The starting design is a 69-residue minibinder with three helices, set against cytochrome b-c1 complex subunit 7 from Rhabditida. Every structure and every verdict on binding here comes from prediction, not measurement.

Target: MASQAASKAISFAYNGTIASTLRKFAWTNLWGGREYGLQFHDTYFEPAPEVTEALRRLNLKEPHLFDQRKIRLSRAHTLALHGEKLPKAEWTQWDQESWYLKPYLDEIEAEKKARAESSGLIPPYEMKQH

Starting design: QNLSDEELLIILFELMKELKEAIERGDKQRAKRIIEKMQEIAKGDDDFRELARDLLHIAYFAFLRKFAQ

In silico complex, binder last:
């Protein structure tokens, strides 16, 4: 005789719904890019090597998306310099989020994993220094 | 340490709450330590790697907005 509340809690924890809820909560309430009309991947930390490479690939294969990213960032920069935000009707909505770097980030992750699994060979640019 | 999925999600949720507080209070060092802990989690769990990556980059942006010169 299991309670309905306990069953829902277990199902919620195991099926990834909690992960999706946490991502959306953080995106909506902590990230801070919606009010500037940004896409989430516009604000990925560029000095991270995988982000730098993902952006290079984006520019090669989908230059129109790369150019749109530049326009969004330029507008966001101007707004932030003046302490302004877009009108709320223009804030990015969750269903407008494109996740446009995901294909490239996934490619890079797969390549790093494949390299790590081959005979212990490590590319020079990923070599740890001792 | 082997963490269950439930334990990991609770930890990530608490880290995000603590990060929000640290940023609001201007506590740069605490915010930095929280981000470092999130980095460790992102390296260690393939099932939640994409989630941890997304949360980490949310954290980076929030950190840089508050503390970057």
């Amino acid at each position: 005789m299991a309670s309905q509340a306990a069953s829902k809690a277990i199902s919620f924890a195991y099926n990834g719904t909690i992960a999706s809820t946490l991502r959306k909560f953080a995106w909506t309430n902590l990230w801070g890019g919606r009010e500037y009309g940004l896409q989430f991947h516009d604000t990925y930390f560029e000095p991270a090597p995988e982000v730098t490479e993902a952006l290079r690939r984006l520019n090669l294969k989908e230059p129109h998306l790369f150019d749109q990213r530049k326009i969004r960032l330029s507008r966001a920069h101007t707004l932030a310099l003046h302490g302004e935000k877009l009108p709320k009707a223009e804030w990015t909505q969750w269903d407008q989020e494109s996740w446009y770097l995901k294909p490239y980030l996934d490619e890079i992750e797969a390549e790093k994993k494949a390299r790590a699994e081959s005979s212990g060979l490590i590319p020079p640019y990923e070599m740890k220094q001792h | 340490q082997n963490l269950s999925d439930e334990e990991l999600l609770i930890i990530l949720f608490e880290l995000m709450k603590e990060l929000k507080e640290a940023i609001e209070r201007g506590d740069k060092q605490r915010a930095k330590r929280i981000i470092e802990k999130m980095q460790e989690i992102a390296k260690g769990d393939d099932d939640f790697r994409e989630l941890a990556r997304d949360l980490l980059h949310i954290a980076y942006f929030a950190f840089l907005r508050k503390f970057a010169q």

On the binder's first helix, Leu9, Phe13, Met16 and Lys20 follow a hydrophobic stretch of the target from Ile18 to Leu30. On its third helix, Ile58 nestles among the target's Ala26, Trp27, Leu30, Trp31 and Phe40, with binder His57 and Phe61 alongside. Binder Arg49, Glu50 and Asp54 form salt bridges with target Glu109, Lys102 and Arg23, respectively. Each trial modifies the working design, meaning the best one so far.

## Trial 1: F13W

With F13W in place, the binder is predicted to bind far better. Phe13, on the first helix, rests against target Leu22, while tryptophan also reaches Thr21 and Phe25. Its larger ring system probably covers more of this largely hydrophobic helix face. The replacement joins the working design.

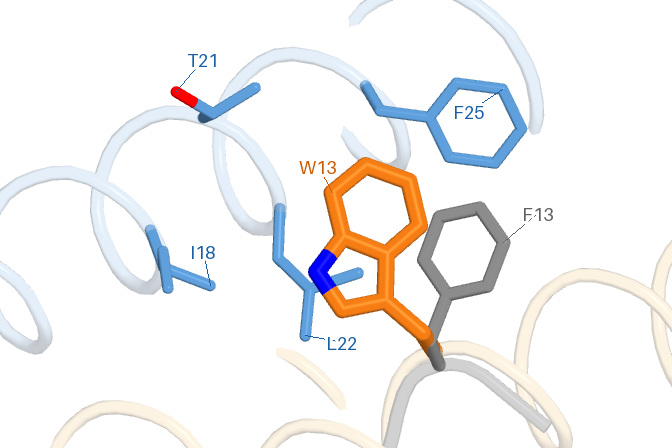
F13W, with the old side chain in gray, the new one in orange, and target Ile18, Thr21, Leu22 and Phe25 in blue. In every panel, a dashed line is a polar contact in that particular model; only those that persist from model to model count as bonds in the text.

## Trial 2: L51V/F61Y

Due to L51V/F61Y, the modelled interaction is severely undermined. Both third-helix positions keep their target partners: Ala19 and Arg23 for position 51, Trp31 and Thr43 for position 61. Contacts shift elsewhere, with binder Trp13 losing target Thr21. A shorter valine or an added hydroxyl might fit less well, but the two effects cannot be separated. Neither replacement is kept.

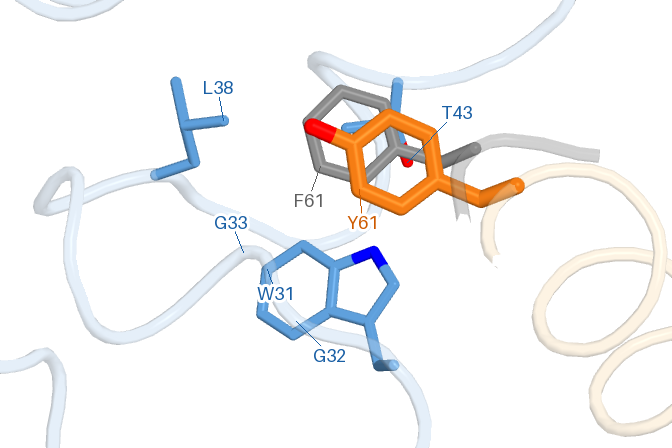
F61Y near target Trp31, Gly32 and Thr43.

## Trial 3: L12F

L12F appears to impair predicted binding greatly. Leucine and phenylalanine both only graze target Leu22 from the first helix, but binder Phe48 loses target Asn15 and Ala19. The bulkier ring may disturb the binder's own packing. Leu12 stays.

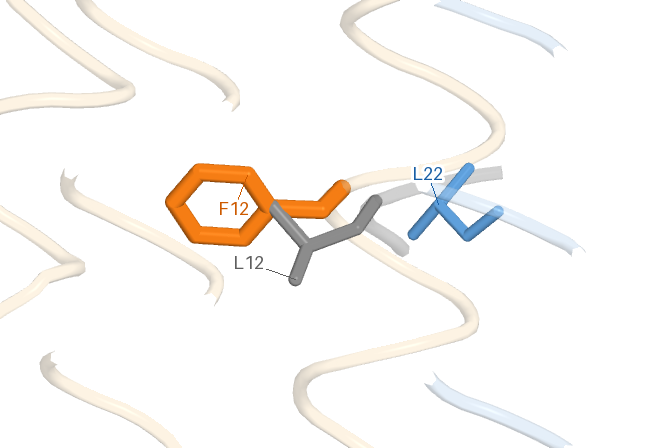
L12F beside target Leu22.

## Trial 4: R65S

For R65S, the model expects binding to hold. Near the end of the third helix, Arg65 lies against target Gly32 and Tyr36 and forms a salt bridge with Glu35. Serine makes no lasting contact, suggesting that those interactions add little. The working design is unchanged.

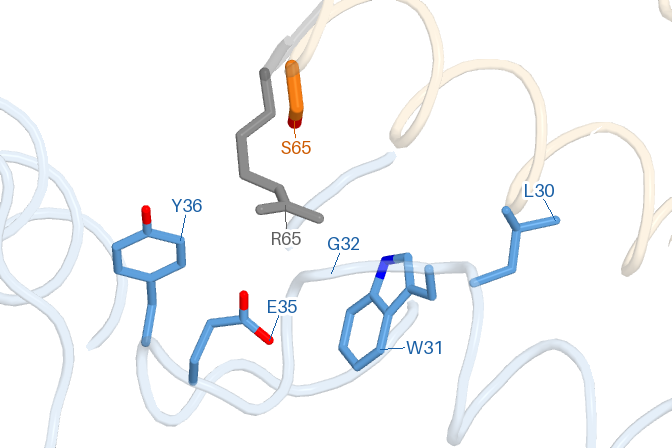
R65S near target Gly32, Glu35 and Tyr36.

## Trial 5: L64K

Relative to the working design, L64K is predicted to disfavor complex formation. Leu64, on the third helix, leans on target Phe45, and lysine gives up that contact. A charged side chain is probably a poorer partner for this ring, and leucine stays.

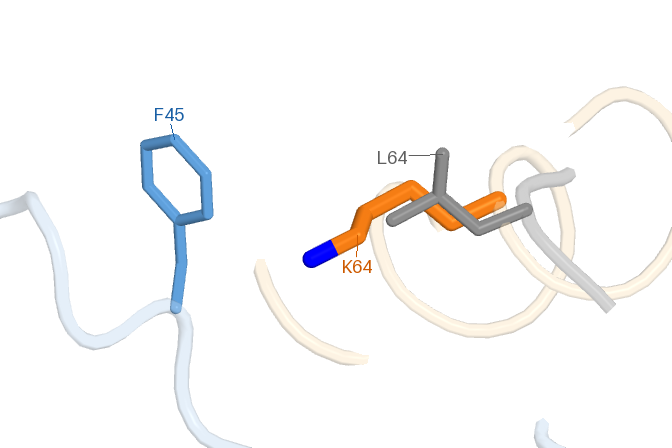
L64K beside target Phe45.

## Trial 6: M16T/F61M

With M16T/F61M in place, the binder is expected to bind better. Met16 touches target Leu22 and Leu30, whereas threonine touches Leu22 and Phe25. Met61 keeps phenylalanine's target partners, Trp31 and Thr43, and its flexible chain may settle against them more easily. Either replacement could be responsible, and both are carried forward.

Elsewhere, binder Arg65 trades its salt bridge for hydrogen bonding to the target backbone. Binder Phe48 loses target Asn15 and Ala19 here too, so that loss alone is unlikely to explain trial 3.

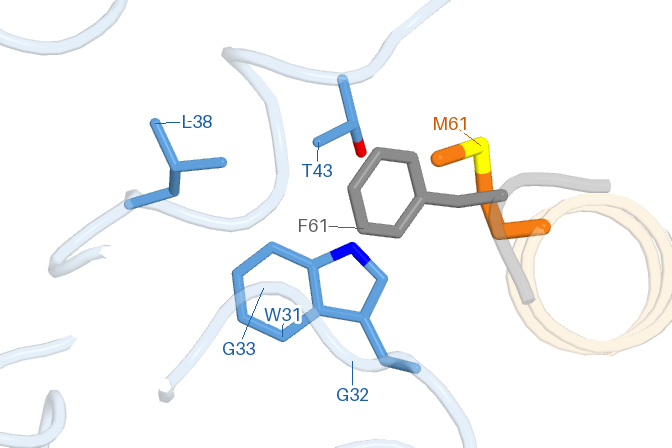
F61M near target Trp31, Gly32 and Thr43.

## Trial 7: K17T/R65V

Due to K17T/R65V, the predicted interaction weakens. Position 17, on the first helix, only brushes target Phe25 either way, while Val65 drops arginine's hydrogen bonds to the backbone of target Leu30 and Trp31. Serine was tolerated at 65 earlier, so the cost may instead come from putting beta-branched residues into helices. The pair is discarded.

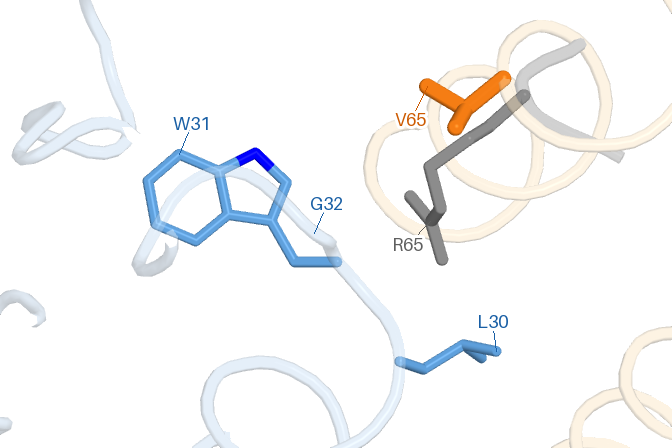
R65V near target Leu30, Trp31 and Gly32.

## Trial 8: K37I

K37I appears to have no real effect on computed binding. The position lies on the second helix, where neither side chain engages the target. Lys37 stays.

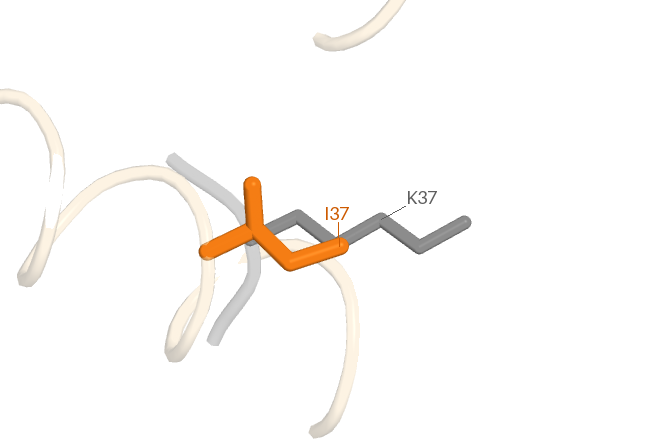
K37I, with no target residue near enough to show.

## Trial 9: R65S

For R65S, now on the updated working design, the model again expects binding to hold. Serine gives up the backbone hydrogen bonds to target Leu30 and Trp31, which suggests that they are dispensable. The replacement is not adopted.

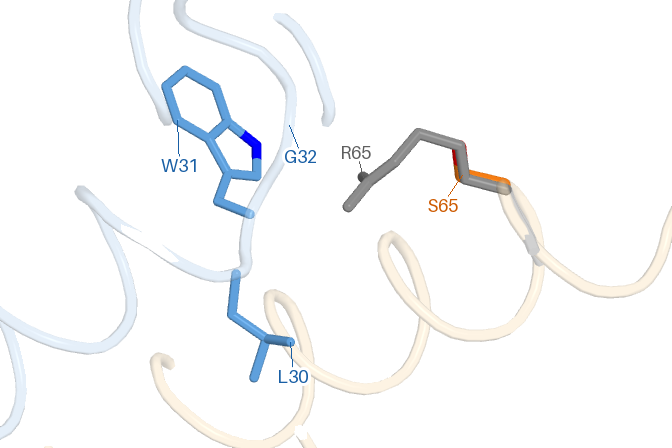
R65S near target Leu30, Trp31 and Gly32.

## Trial 10: L12Y/T16M/D54Q

Relative to the working design, L12Y/T16M/D54Q strongly disfavors the modelled complex. Gln54 still touches target Phe40, but it reduces the salt bridge with Arg23 to a hydrogen bond and loses the bond to Tyr44. Binder Met16 lets go of target Phe25, and binder Tyr12 merely skims target Leu22. The missing charge is a plausible cause, but so is a ring at 12, given trial 3. None is kept.

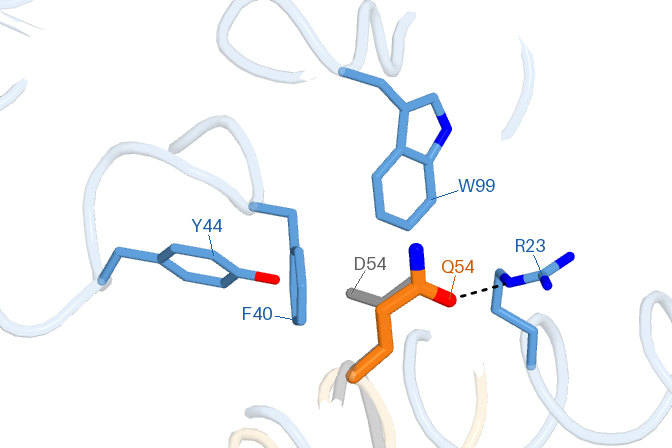
D54Q among target Arg23, Phe40, Tyr44 and Trp99.

## Trial 11: Q1S/K17L/F48V

With Q1S/K17L/F48V in place, predicted binding improves. Leu17 settles onto target Phe25, which lysine only brushed, and binder Trp13 now reaches target Ile18. Binder positions 1 and 48 have no stable target contact before or after. The extra hydrophobic packing is a likely explanation, although no replacement is tested alone. All three are carried forward, even though binder Asp54 loses its hydrogen bond to target Tyr44.

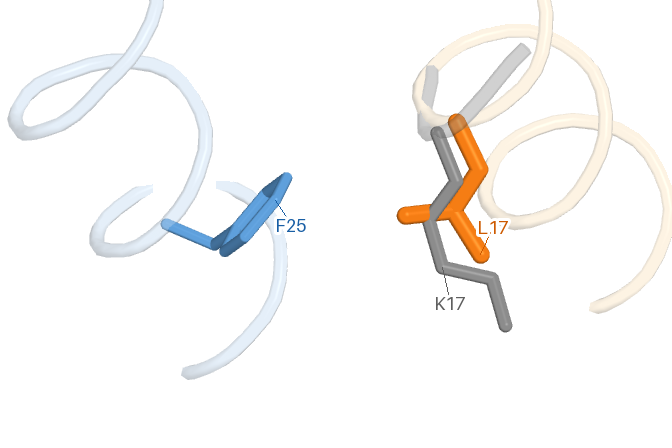
K17L beside target Phe25.

## Trial 12: L19M/K66R

Under L19M/K66R, the modelled interaction is essentially undisturbed. Met19 reaches from the first helix to target Leu30, which Leu19 does not, while position 66 stays off the interface. The added contact seems to count for little, and neither replacement is kept.

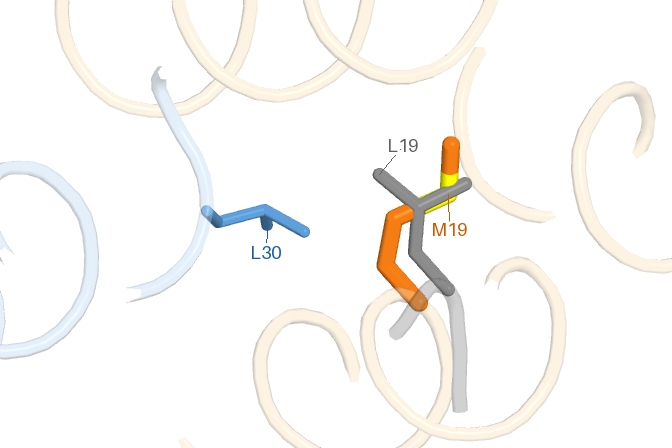
L19M beside target Leu30.

## Trial 13: A59Y

A59Y appears to impair predicted binding severely. Ala59, on the third helix, has no lasting target contact, and with tyrosine the binder cannot be placed reliably. There may be no room for a large ring, but no trustworthy contacts are available to confirm this. Alanine stays.

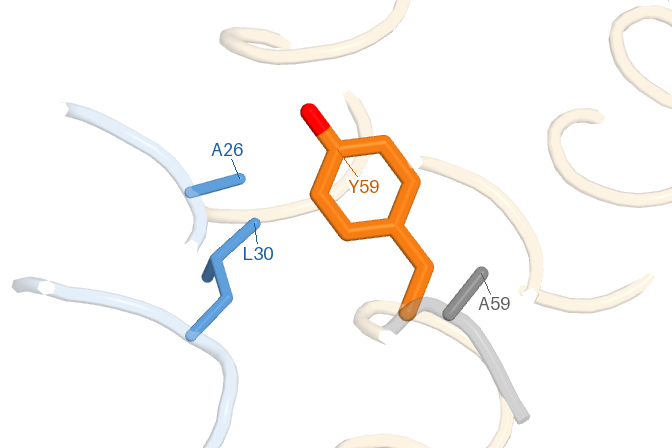
A59Y near target Ala26 and Leu30.

## Trial 14: I10A/E18Q/L19M

For I10A/E18Q/L19M, the model expects binding to stay about level. First-helix positions 10 and 18 do not engage the target in either form. Binder Met19 again picks up target Leu30, while binder Lys20 loses it. The working design remains as it is.

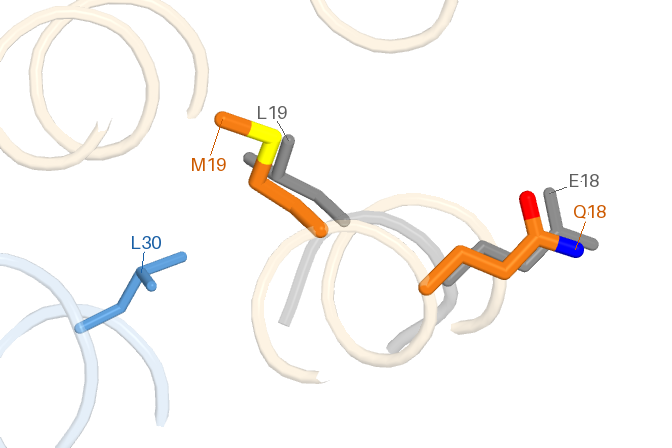
L19M and E18Q, shown with target Leu30.

## Trial 15: K20L/K28E/G44R

Relative to the working design, K20L/K28E/G44R seems to leave predicted complex formation unaffected. Leu20 keeps lysine's contact with target Leu30 but not Phe25. The binder's charge changes at 28, on the second helix, and 44, in a loop, lie outside the interface. None is adopted.

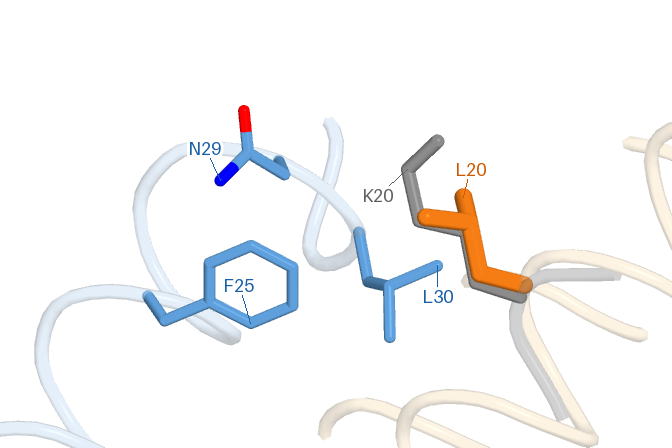
K20L near target Phe25, Asn29 and Leu30.

## Trial 16: L51E/H57I/I58Y

With L51E/H57I/I58Y in place, the binder is predicted to bind far worse. Glu51 gains a salt bridge to target Arg23, but Ile57 loses histidine's hydrogen bonds to target Thr43, and Tyr58 lacks isoleucine's contact with target Leu30. The binder shifts, breaking its salt bridges to target Lys102 and Glu109. Tyrosine may be too large for the hydrophobic pocket, though any of the three could contribute. All are discarded.

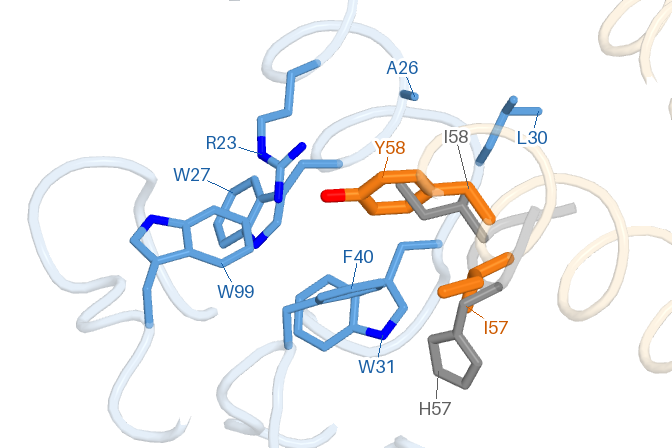
I58Y and H57I near target Ala26, Trp27, Leu30, Trp31 and Phe40.

## Trial 17: E6H/K20W/R65W

Due to E6H/K20W/R65W, the computed interaction is undermined. On the first helix, His6 swaps glutamate's hydrogen bond to target Ser11 for one to Asn15 and also touches Tyr14. Binder Trp20 adds target Asn29. Binder Trp65 loses the backbone bond to target Leu30 but gains packing against Gly32 and Tyr36. These contacts do not readily explain the decline, and the set is dropped.

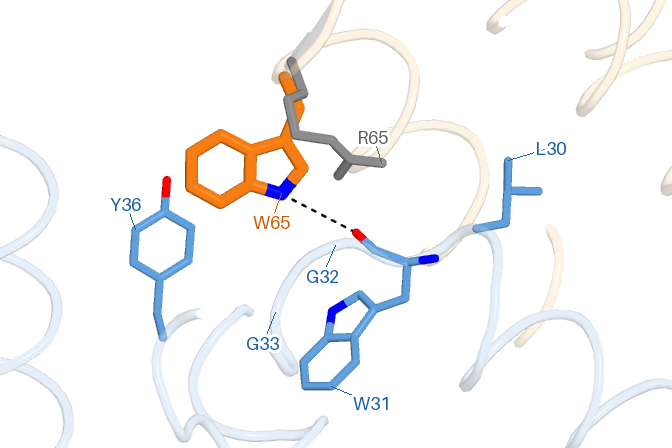
R65W near target Leu30, Trp31, Gly32 and Tyr36.

## Trial 18: E36R

E36R appears to make little difference to predicted binding. This charge reversal is on the second helix, where neither residue holds a contact with the target. Glu36 stays.

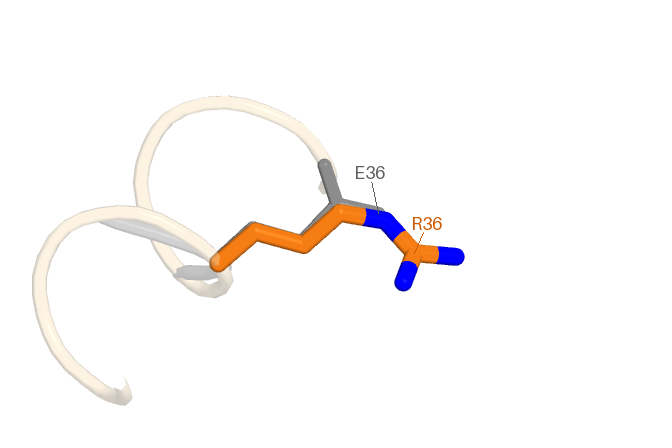
E36R, with no target residue close enough to appear.

## Trial 19: L12I/R49F/E50Y

For L12I/R49F/E50Y, the model expects binding to fall sharply. The salt bridges to target Glu109 and Lys102 disappear, leaving binder Phe49 without a partner and Tyr50 with only glancing contacts. Aromatic rings probably suit this charged patch poorly. Binder Ile12 makes fuller contact with target Leu22 than leucine does, but it alters a sensitive position and may share the blame. None is kept.

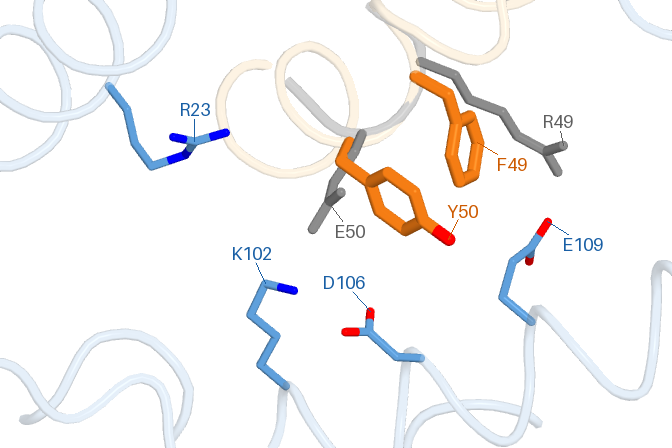
E50Y and R49F near target Arg23, Lys102, Asp106 and Glu109.

## What this target wants

The best design is the one from trial 11, carrying Q1S/F13W/M16T/K17L/F48V/F61M. It is predicted to bind far better than the start, and its interface is modelled with confidence.

Final design: SNLSDEELLIILWELTLELKEAIERGDKQRAKRIIEKMQEIAKGDDDVRELARDLLHIAYMAFLRKFAQ

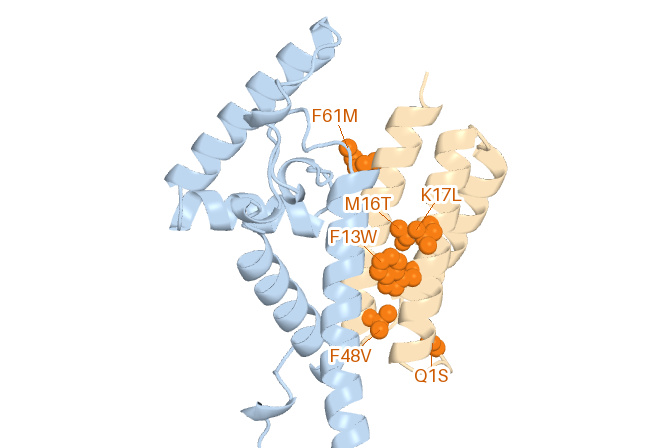
The final complex, with the target in pale blue, the binder in pale orange, and side chains that differ from the start as orange spheres.

The predictions favor a first helix that covers the target's Ile18, Leu22 and Phe25 with hydrophobic side chains. Binder Trp13 is the clearest case, as the only replacement to bring a gain on its own. Leu9 extends that surface, as do the small Thr16 and nonpolar Leu17, which each arrived with other changes.

On the third helix, the favored design has an aliphatic Ile58 in the pocket around target Trp27, Trp31 and Phe40. Beside it, binder His57 hydrogen-bonds to target Thr43, and a hydrophobic Met61 lies against target Trp31. Complementary charges complete the interface: binder Asp54 with target Arg23, binder Glu50 with target Lys102, and binder Arg49 and Arg53 with target Glu109. Their individual contributions remain unresolved.

The predictions argue against aromatic rings at binder positions 12 and 59, lysine at 64, and combinations that remove the salt bridges or rebuild positions 57 and 58. The tested changes on the second helix, methionine at 19 and serine at 65 make little difference, so a contact gained or lost does not by itself imply a change in predicted binding.